# Designing a minibinder against a Rhizobacter polyketide cyclase

The target is a polyketide cyclase from an unclassified Rhizobacter.

Target sequence: MLQDVRIVTTSIAVPWQVVYEFARQPSLLPQWASGLAAGIVEEDGRWFGDSPMGRVQIEMAPDNPYGVLDHDVTLPDGTVFSNPMRAVANGDGCELSFTVFRADGVDSAQFEKDCAHVAGDLQALKRLMESRAHR

Starting binder: QKDKKDAKAALKAVKNGKPMTLEEALALFEEMKEWYEAGGGSGSAASFFIMFRVFLKRHVPSPEDLEEVQRKIREFLQ

Folding the sequences together gives this model.
């Protein structure tokens, strides 16, 4: 059975390799991924964020030449959420995409809000990347 | 402080393979609300509520209890 899905995108006026190298580093997530403002910690080469559901593990896709920024969030009960994310070339810049699936029990209005929140994070990353490039 | 005690009980029930009570699930929701508001109400915080709804479905077996908590989540996120 297929889930409803939205691919959220943003265009960033920075070479895609620069965006990729920044966005793949778990330690830098708190700078643009707003839900991790409380921080993320490294223990034995693994990355964790604290939440009221307990400690979640965040795993980035391995280093790759294709701009794959997929990441998994694993909840304390072992449930895994996969977040497909890509950085590809757009001329001299970057087209960044994030695939948002509508979870079971989420109505259309909440799904639109979830997508808008993801779009906000991508805009934060865009602004951060572009501000660093113009310094 | 009752909400924090009940939220800890919810997580202990999950760790022990036991269902949450409605009171425990509601207390965990209150902790999620406080955490969400502290994080600025951004997209990543909203993504945690997406995960939270799935987490509740796995650990709150009563359909009536699950619907009550999910209704409160929908109202909060409107």
């Amino acid at each position: 059975m297929l889930q409803d899905v939205r691919i959220v995108t943003t265009s960033i006026a920075v070479p895609w390799q620069v965006v990729y190298e920044f966005a793949r580093q778990p330690s830098l997530l708190p700078q643009w991924a707003s839900g991790l403002a409380a921080g993320i910690v490294e223990e034995d080469g693994r990355w964790f964020g604290d939440s009221p559901m307990g400690r979640v593990q965040i795993e980035m896709a391995p280093d790759n030449p294709y701009g794959v920024l997929d990441h998994d969030v694993t909840l304390p009960d072992g449930t895994v959420f996969s977040n497909p994310m890509r950085a590809v070339a757009n001329g001299d810049g970057c087209e960044l995409s994030f695939t948002v699936f509508r979870a079971d029990g989420v109505d259309s209005a909440q799904f639109e809000k979830d997508c808008a929140h993801v779009a906000g994070d991508l805009q934060a990353l865009k602004r951060l990347m572009e501000s660093r490039a113009h310094r | 402080q009752k909400d924090k005690k009940d939220a800890k009980a919810a997580l202990k029930a999950v760790k022990n393979g036991k269902p949450m009570t409605l009171e425990e699930a509601l207390a965990l929701f209150e902790e999620m609300k406080e955490w969400y508001e502290a994080g600025g109400g951004s997209g990543s915080a909203a993504s945690f509520f997406i995960m939270f709804r799935v987490f509740l479905k796995r650990h709150v077996p009563s359909p009536e209890d699950l619907e009550e908590v999910q209704r409160k989540i929908r109202e909060f996120l409107q």

Every structure and binding outcome here comes from computation, not experiment.

## The face around target M53

Trial 1. With S42L and F52V, affinity for the target will probably fall sharply. In the starting binder, loop residue S42 hydrogen-bonds to target S34, and F52, in helix 3, rests on target M53. Leucine lacks the hydroxyl and valine has less reach. The variant finds no reliable pose, so these explanations are only inferences.

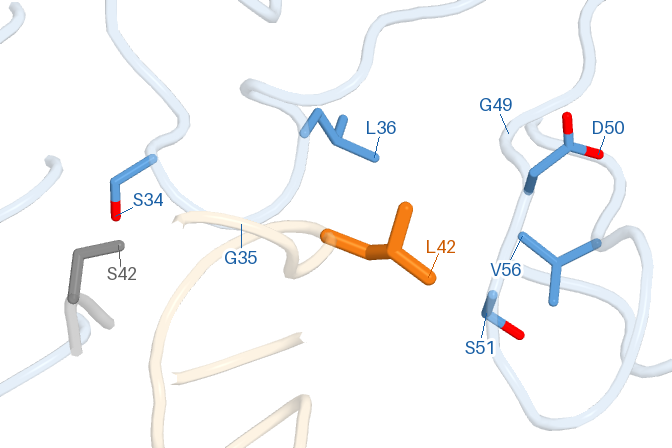
S42L overlaid on the earlier pose near target S34, G35 and L36, with the old side chain gray, the new one orange and target residues blue. In every panel, a dashed line is a polar contact in that particular model; the text goes by what most predictions agree on, which may be fewer bonds.

Trial 2. The binder bearing W35Y, Y36Q and F55R is predicted to do far worse than the working design, still the starting binder. Its docking is again uncertain. Binder W35, in helix 2, had covered target S51 and P52, while Y36 had no stable partner. F55 had lain against target M53, L75 and D77, a partly greasy site that may suit arginine poorly.

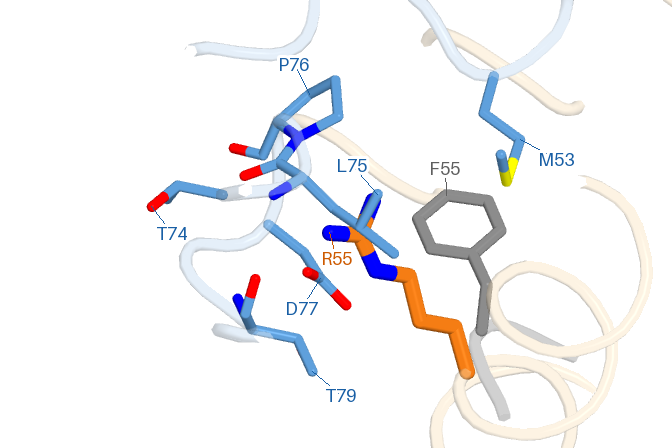
F55R overlaid on the earlier pose near target M53, L75 and D77.

Trial 3. M51L, R53V and F55E are expected to lower affinity greatly. No dependable pose emerges. The mutations alter binder M51, which fitted against target V73, L75 and F81, remove R53's salt bridge to target D114, and put an acid where F55 met target D77. Any of these could contribute.

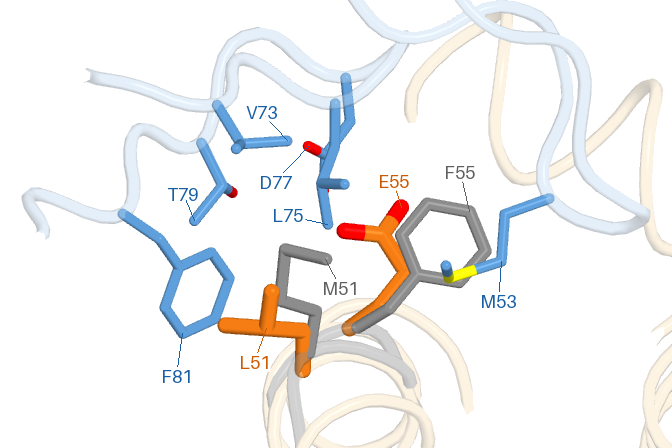
M51L and F55E overlaid on the earlier pose near target V73, L75, D77 and F81.

Trial 4. Given E31V, S44R and M51S, affinity will probably decrease. The binder shifts on the target. Its V31 still meets target P52, but R44 leaves target A33 and D121 for a hydrogen bond to N83. Binder S51 bonds to target D77 instead of covering the V73, L75 and F81 patch. New polar contacts apparently fail to repay the lost packing, and the starting binder stays.

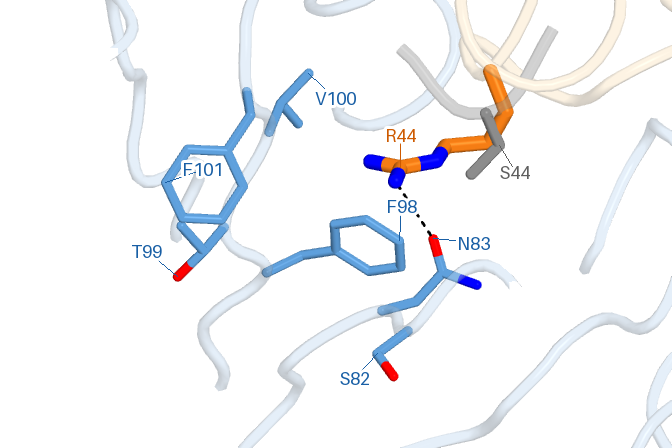
S44R near target N83, F98 and V100, with the old binder overlaid on the new pose.

## The start of helix 3 and target D114

Trial 5. The variant with A46Y and Q78A is predicted to outperform the working design. Binder A46 reached only target H117. Tyrosine lies along target K113, D114 and H117 and hydrogen-bonds to Q110 and D114. At the binder's C-terminus, a backbone hydrogen bond to target K113 fades. The ring's wider coverage of the target helix is the likelier benefit, and both mutations carry forward.

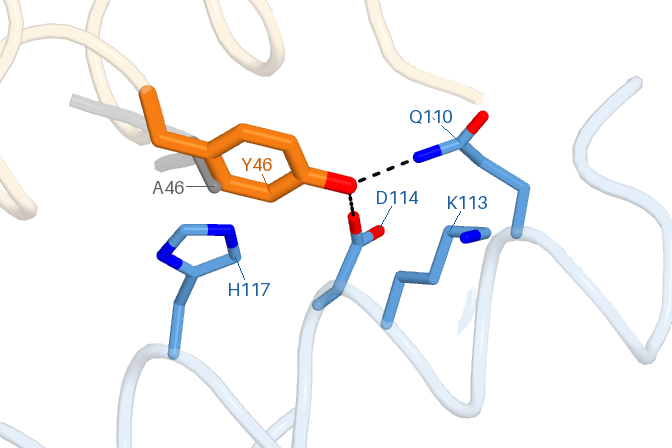
A46Y beside target Q110, K113, D114 and H117.

Trial 6. F29Y, S47R and R74K are expected to raise affinity. Binder S47 had no lasting contact, whereas arginine forms a salt bridge with target D114, hydrogen-bonds to N83 and leans on V118. In helix 4, K74 pairs with target D107, which R74 only grazed. Binder Y29 stays off the interface, and Y46 trades its earlier hydrogen bonds for one to the target Q110 backbone. Matching cations to target acids plausibly helps, and all three mutations are kept.

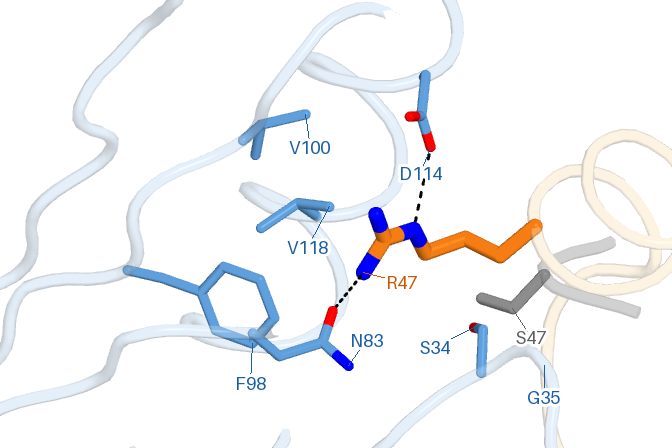
S47R among target N83, D114 and V118.

Trial 7. After S44Y, R47H, F48L and V54L, affinity will probably drop steeply. Binder Y44 gives up target H117 but gains partners including H71, V73 and F98, and L54 adds target A103 to F81. However, H47 replaces the salt bridge to target D114 with a hydrogen bond, and L48 keeps only target M53, losing G35 and S51. The lost charge and aromatic surface may outweigh the additions. The working design is unchanged.

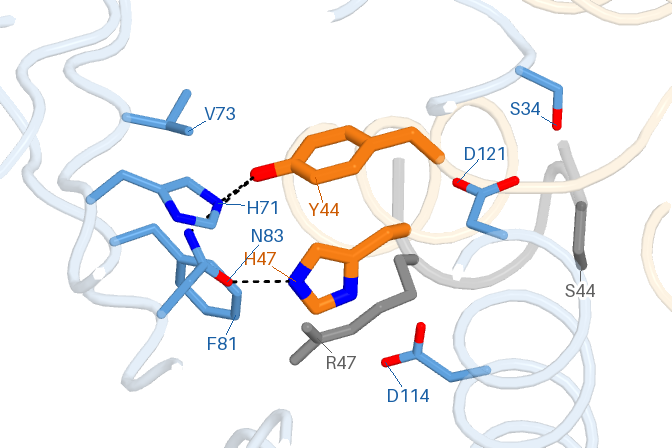
S44Y and R47H near target H71, N83 and D114, with the old binder overlaid on the new pose.

## Helix 2 and target P52

Trial 8. The binder carrying M32H and R58K underperforms the working design in the predictions. Binder H32 touches target P52 and M53, as methionine did, but brings a polar ring to nonpolar partners. K58, in helix 3, keeps a hydrogen bond to target T79 and loses the salt bridge to D77. Binder M51 also slips off target L75. The two mutations' effects cannot be separated.

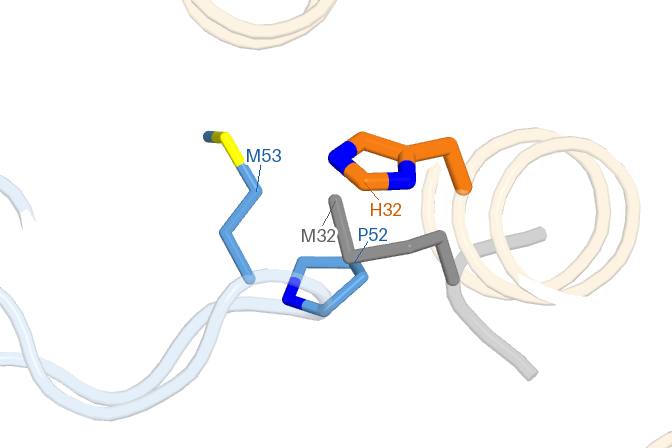
M32H beside target P52 and M53.

Trial 9. L28Q, M32W and F48Y are expected to weaken binding considerably. Binder Q28 hardly reaches target P52 and M53, both of which leucine covered, and W32 retains only P52. Y48 adds a hydrogen bond to the target G35 backbone, but binder M51 moves from target V73 and L75 toward M53. Larger rings may be disturbing the fit.

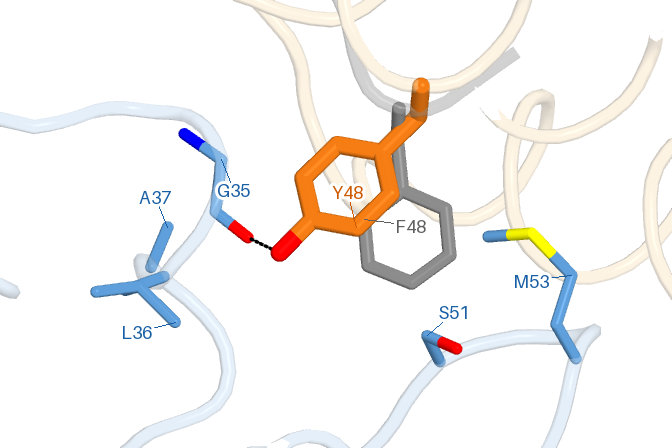
F48Y near target G35, S51 and M53.

Trial 10. With L28F and E31Q, affinity will probably be much lower. Binder F28 meets the same target P52 and M53 as leucine, and position 31 remains marginal. Apart from binder M51 leaving target L75, little changes, so the contacts do not explain so large a loss.

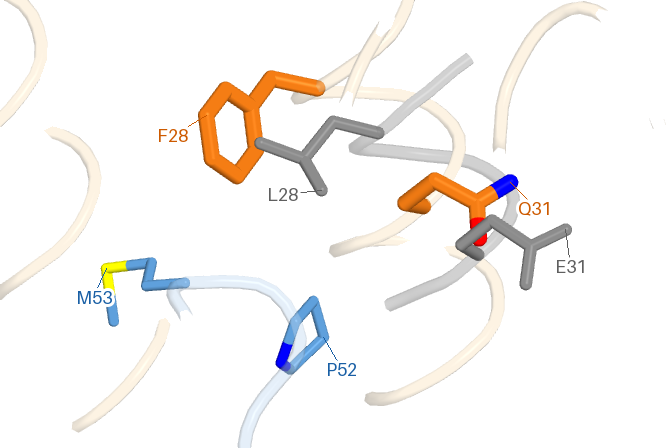
L28F and E31Q beside target P52 and M53.

## Helix 3 and the loop before it

Trial 11. The variant with D6K, S44A and P63E is predicted to trail the working design. Binder positions 6 and 63 have no regular target partner before or after. S44 had hydrogen-bonded to target H117 and, through its backbone, to S34, while alanine merely rests on target G35. The missing hydroxyl is a reasonable suspect, although distant mutations could affect the fold.

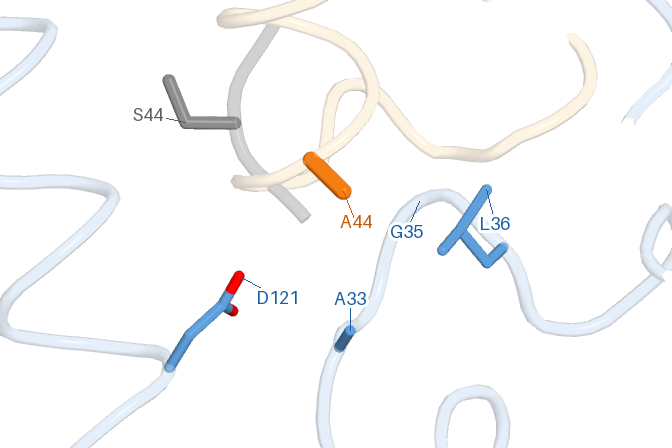
S44A near target A33, G35 and D121, with the old binder overlaid on the new pose.

Trial 12. V14I and F55E are expected to reduce affinity. In helix 1, I14 reaches target P76 and D77 better than valine did. Binder E55 still touches target M53 and L75 and hydrogen-bonds to T79, but its negative charge sits close to D77. Binder M51 also loses target V73 and L75. Repulsion and looser packing would fit both this result and trial 3.

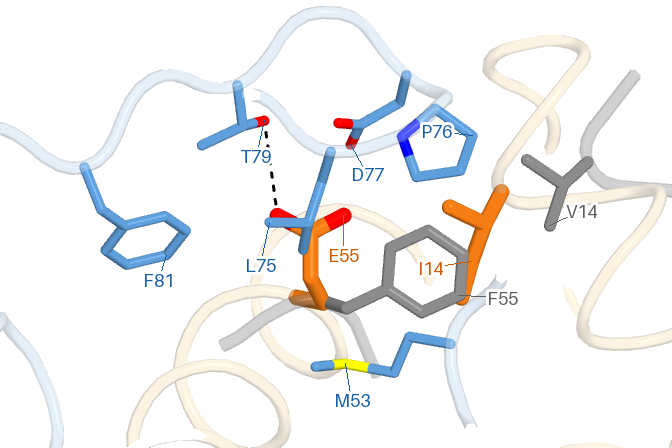
F55E and V14I near target M53, L75, P76 and D77.

Trial 13. Given W35F, R47K, F48V and F52W, affinity will probably fall a long way. The variant has no trustworthy pose. It resizes three binder aromatics that met the target's S51 to M53 loop, and shortens the cation paired with target D114. Shape seems to matter even when chemical character is conserved.

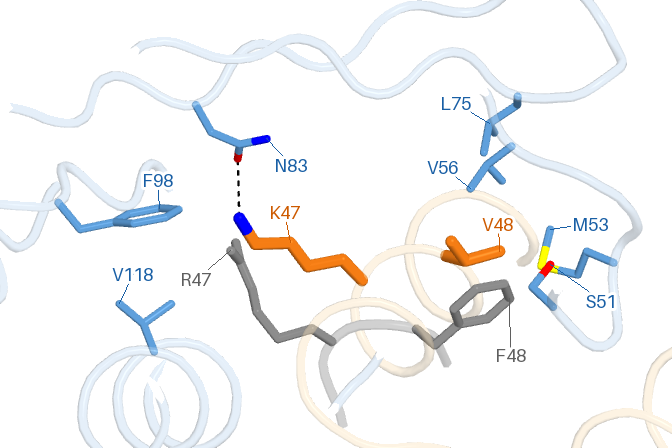
R47K and F48V near target S51, M53, N83 and V118.

Trial 14. The binder bearing Y46E, K57R and K74R is predicted to perform like the working design. Binder E46 keeps target K113 and H117 but loses Q110 and D114, and R74 drops the salt bridge to target D107. Meanwhile R57 settles against target D104 and G105, which lysine only brushed. Gains and losses may cancel, and the mutations are not adopted.

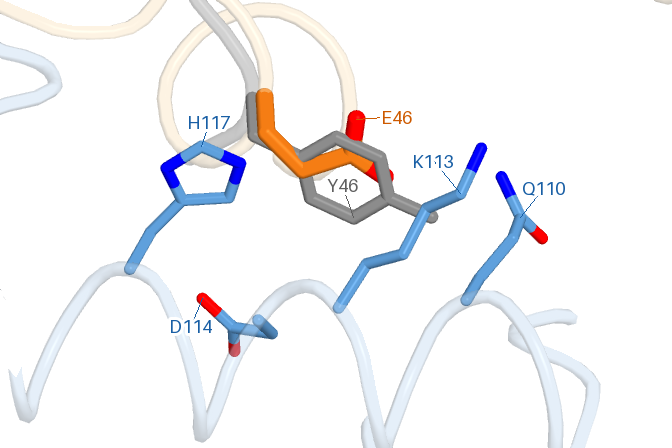
Y46E beside target Q110, K113, D114 and H117.

Trial 15. Y46L and M51V are expected to lower affinity sharply. Binder L46 retains only target K113, losing Q110, D114 and H117. V51 keeps target L75 and F81 but exchanges V73 for M53, and binder F48 leaves target S51. Every variant replacing M51 has fared worse, suggesting that its long, flexible chain matters, though it was never changed alone.

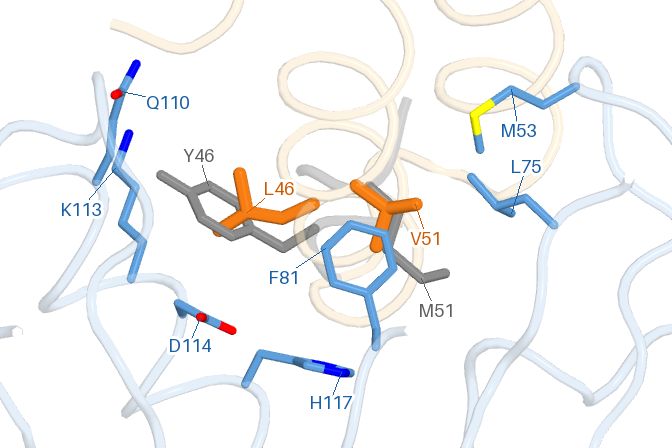
Y46L and M51V near target L75, F81, K113 and H117.

## The edge near target G105 and Q110

Trial 16. With K15R, M32T, R53Q and R58K, affinity will probably increase. Binder R53, by now hydrogen-bonded only to target Q110, becomes a glutamine that also bonds to the target G105 backbone. R15 makes no lasting contact, T32 keeps target P52 but not M53, and K58 again loses the salt bridge to target D77. Binder Y46 also loses its bond to the target Q110 backbone. Glutamine is a plausible source of the gain, and all four mutations carry forward. Since R58K also appeared in trial 8, it does not decide the outcome by itself.

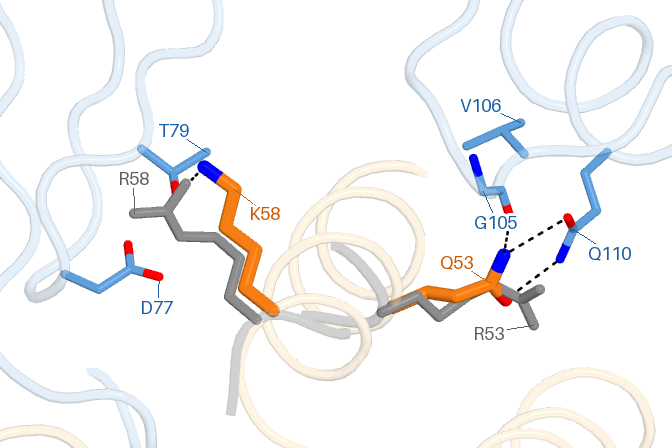
R53Q and R58K near target D77, T79, G105 and Q110.

Trial 17. The variant with L28V and Q53L is predicted to fall far below the working design. The shorter V28 scarcely reaches target P52. Binder L53 contacts target V106 but cannot make glutamine's hydrogen bonds to G105 and Q110. A new salt bridge from binder K57 to target D104 evidently does not compensate.

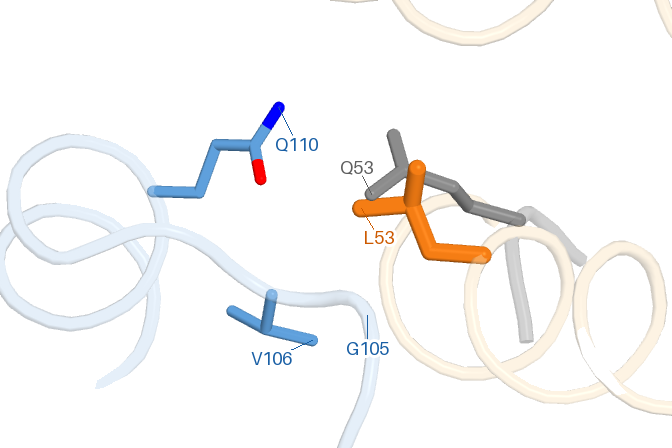
Q53L near target G105, V106 and Q110.

## The whole interface

The best design is that of trial 16, predicted to bind far better than the starting binder, with a confidently modelled interface. It carries K15R, F29Y, M32T, A46Y, S47R, R53Q, R58K, R74K and Q78A.

Final binder: QKDKKDAKAALKAVRNGKPMTLEEALALYEETKEWYEAGGGSGSAYRFFIMFQVFLKKHVPSPEDLEEVQRKIKEFLA

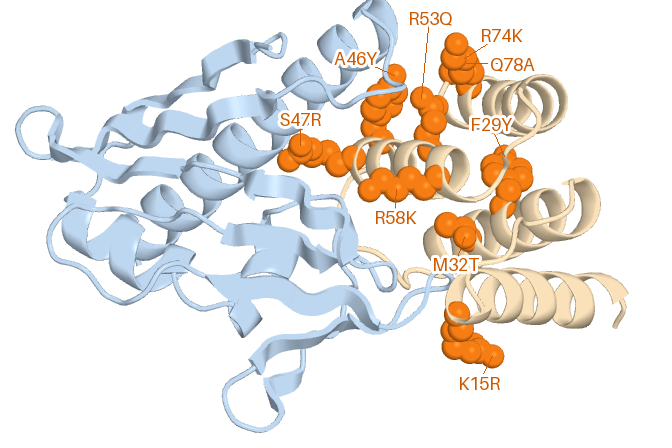
The final complex, with the target pale blue, the binder pale orange and side chains that differ from the start as orange spheres.

Mutations always came in groups, so preferences at single positions remain inferences. The predictions favor a nonpolar center: binder F48, F52 and F55 around target M53, L28 and W35 on target P52, and M51 against target V73 and F81.

Around it, they favor small hydroxyl side chains at binder 42 and 44, arginine at 47 for target D114 and N83, and glutamine at 53 for target G105 and Q110. Tyrosine at 46 and lysine at 74 suit target K113 to H117 and D107 respectively, though both were replaced in a variant of similar predicted affinity.

The predictions argue against resizing the central hydrophobic residues, placing a charge at binder 55, putting a nonpolar side chain at 53, or trading well-fitted packing for extra hydrogen bonds.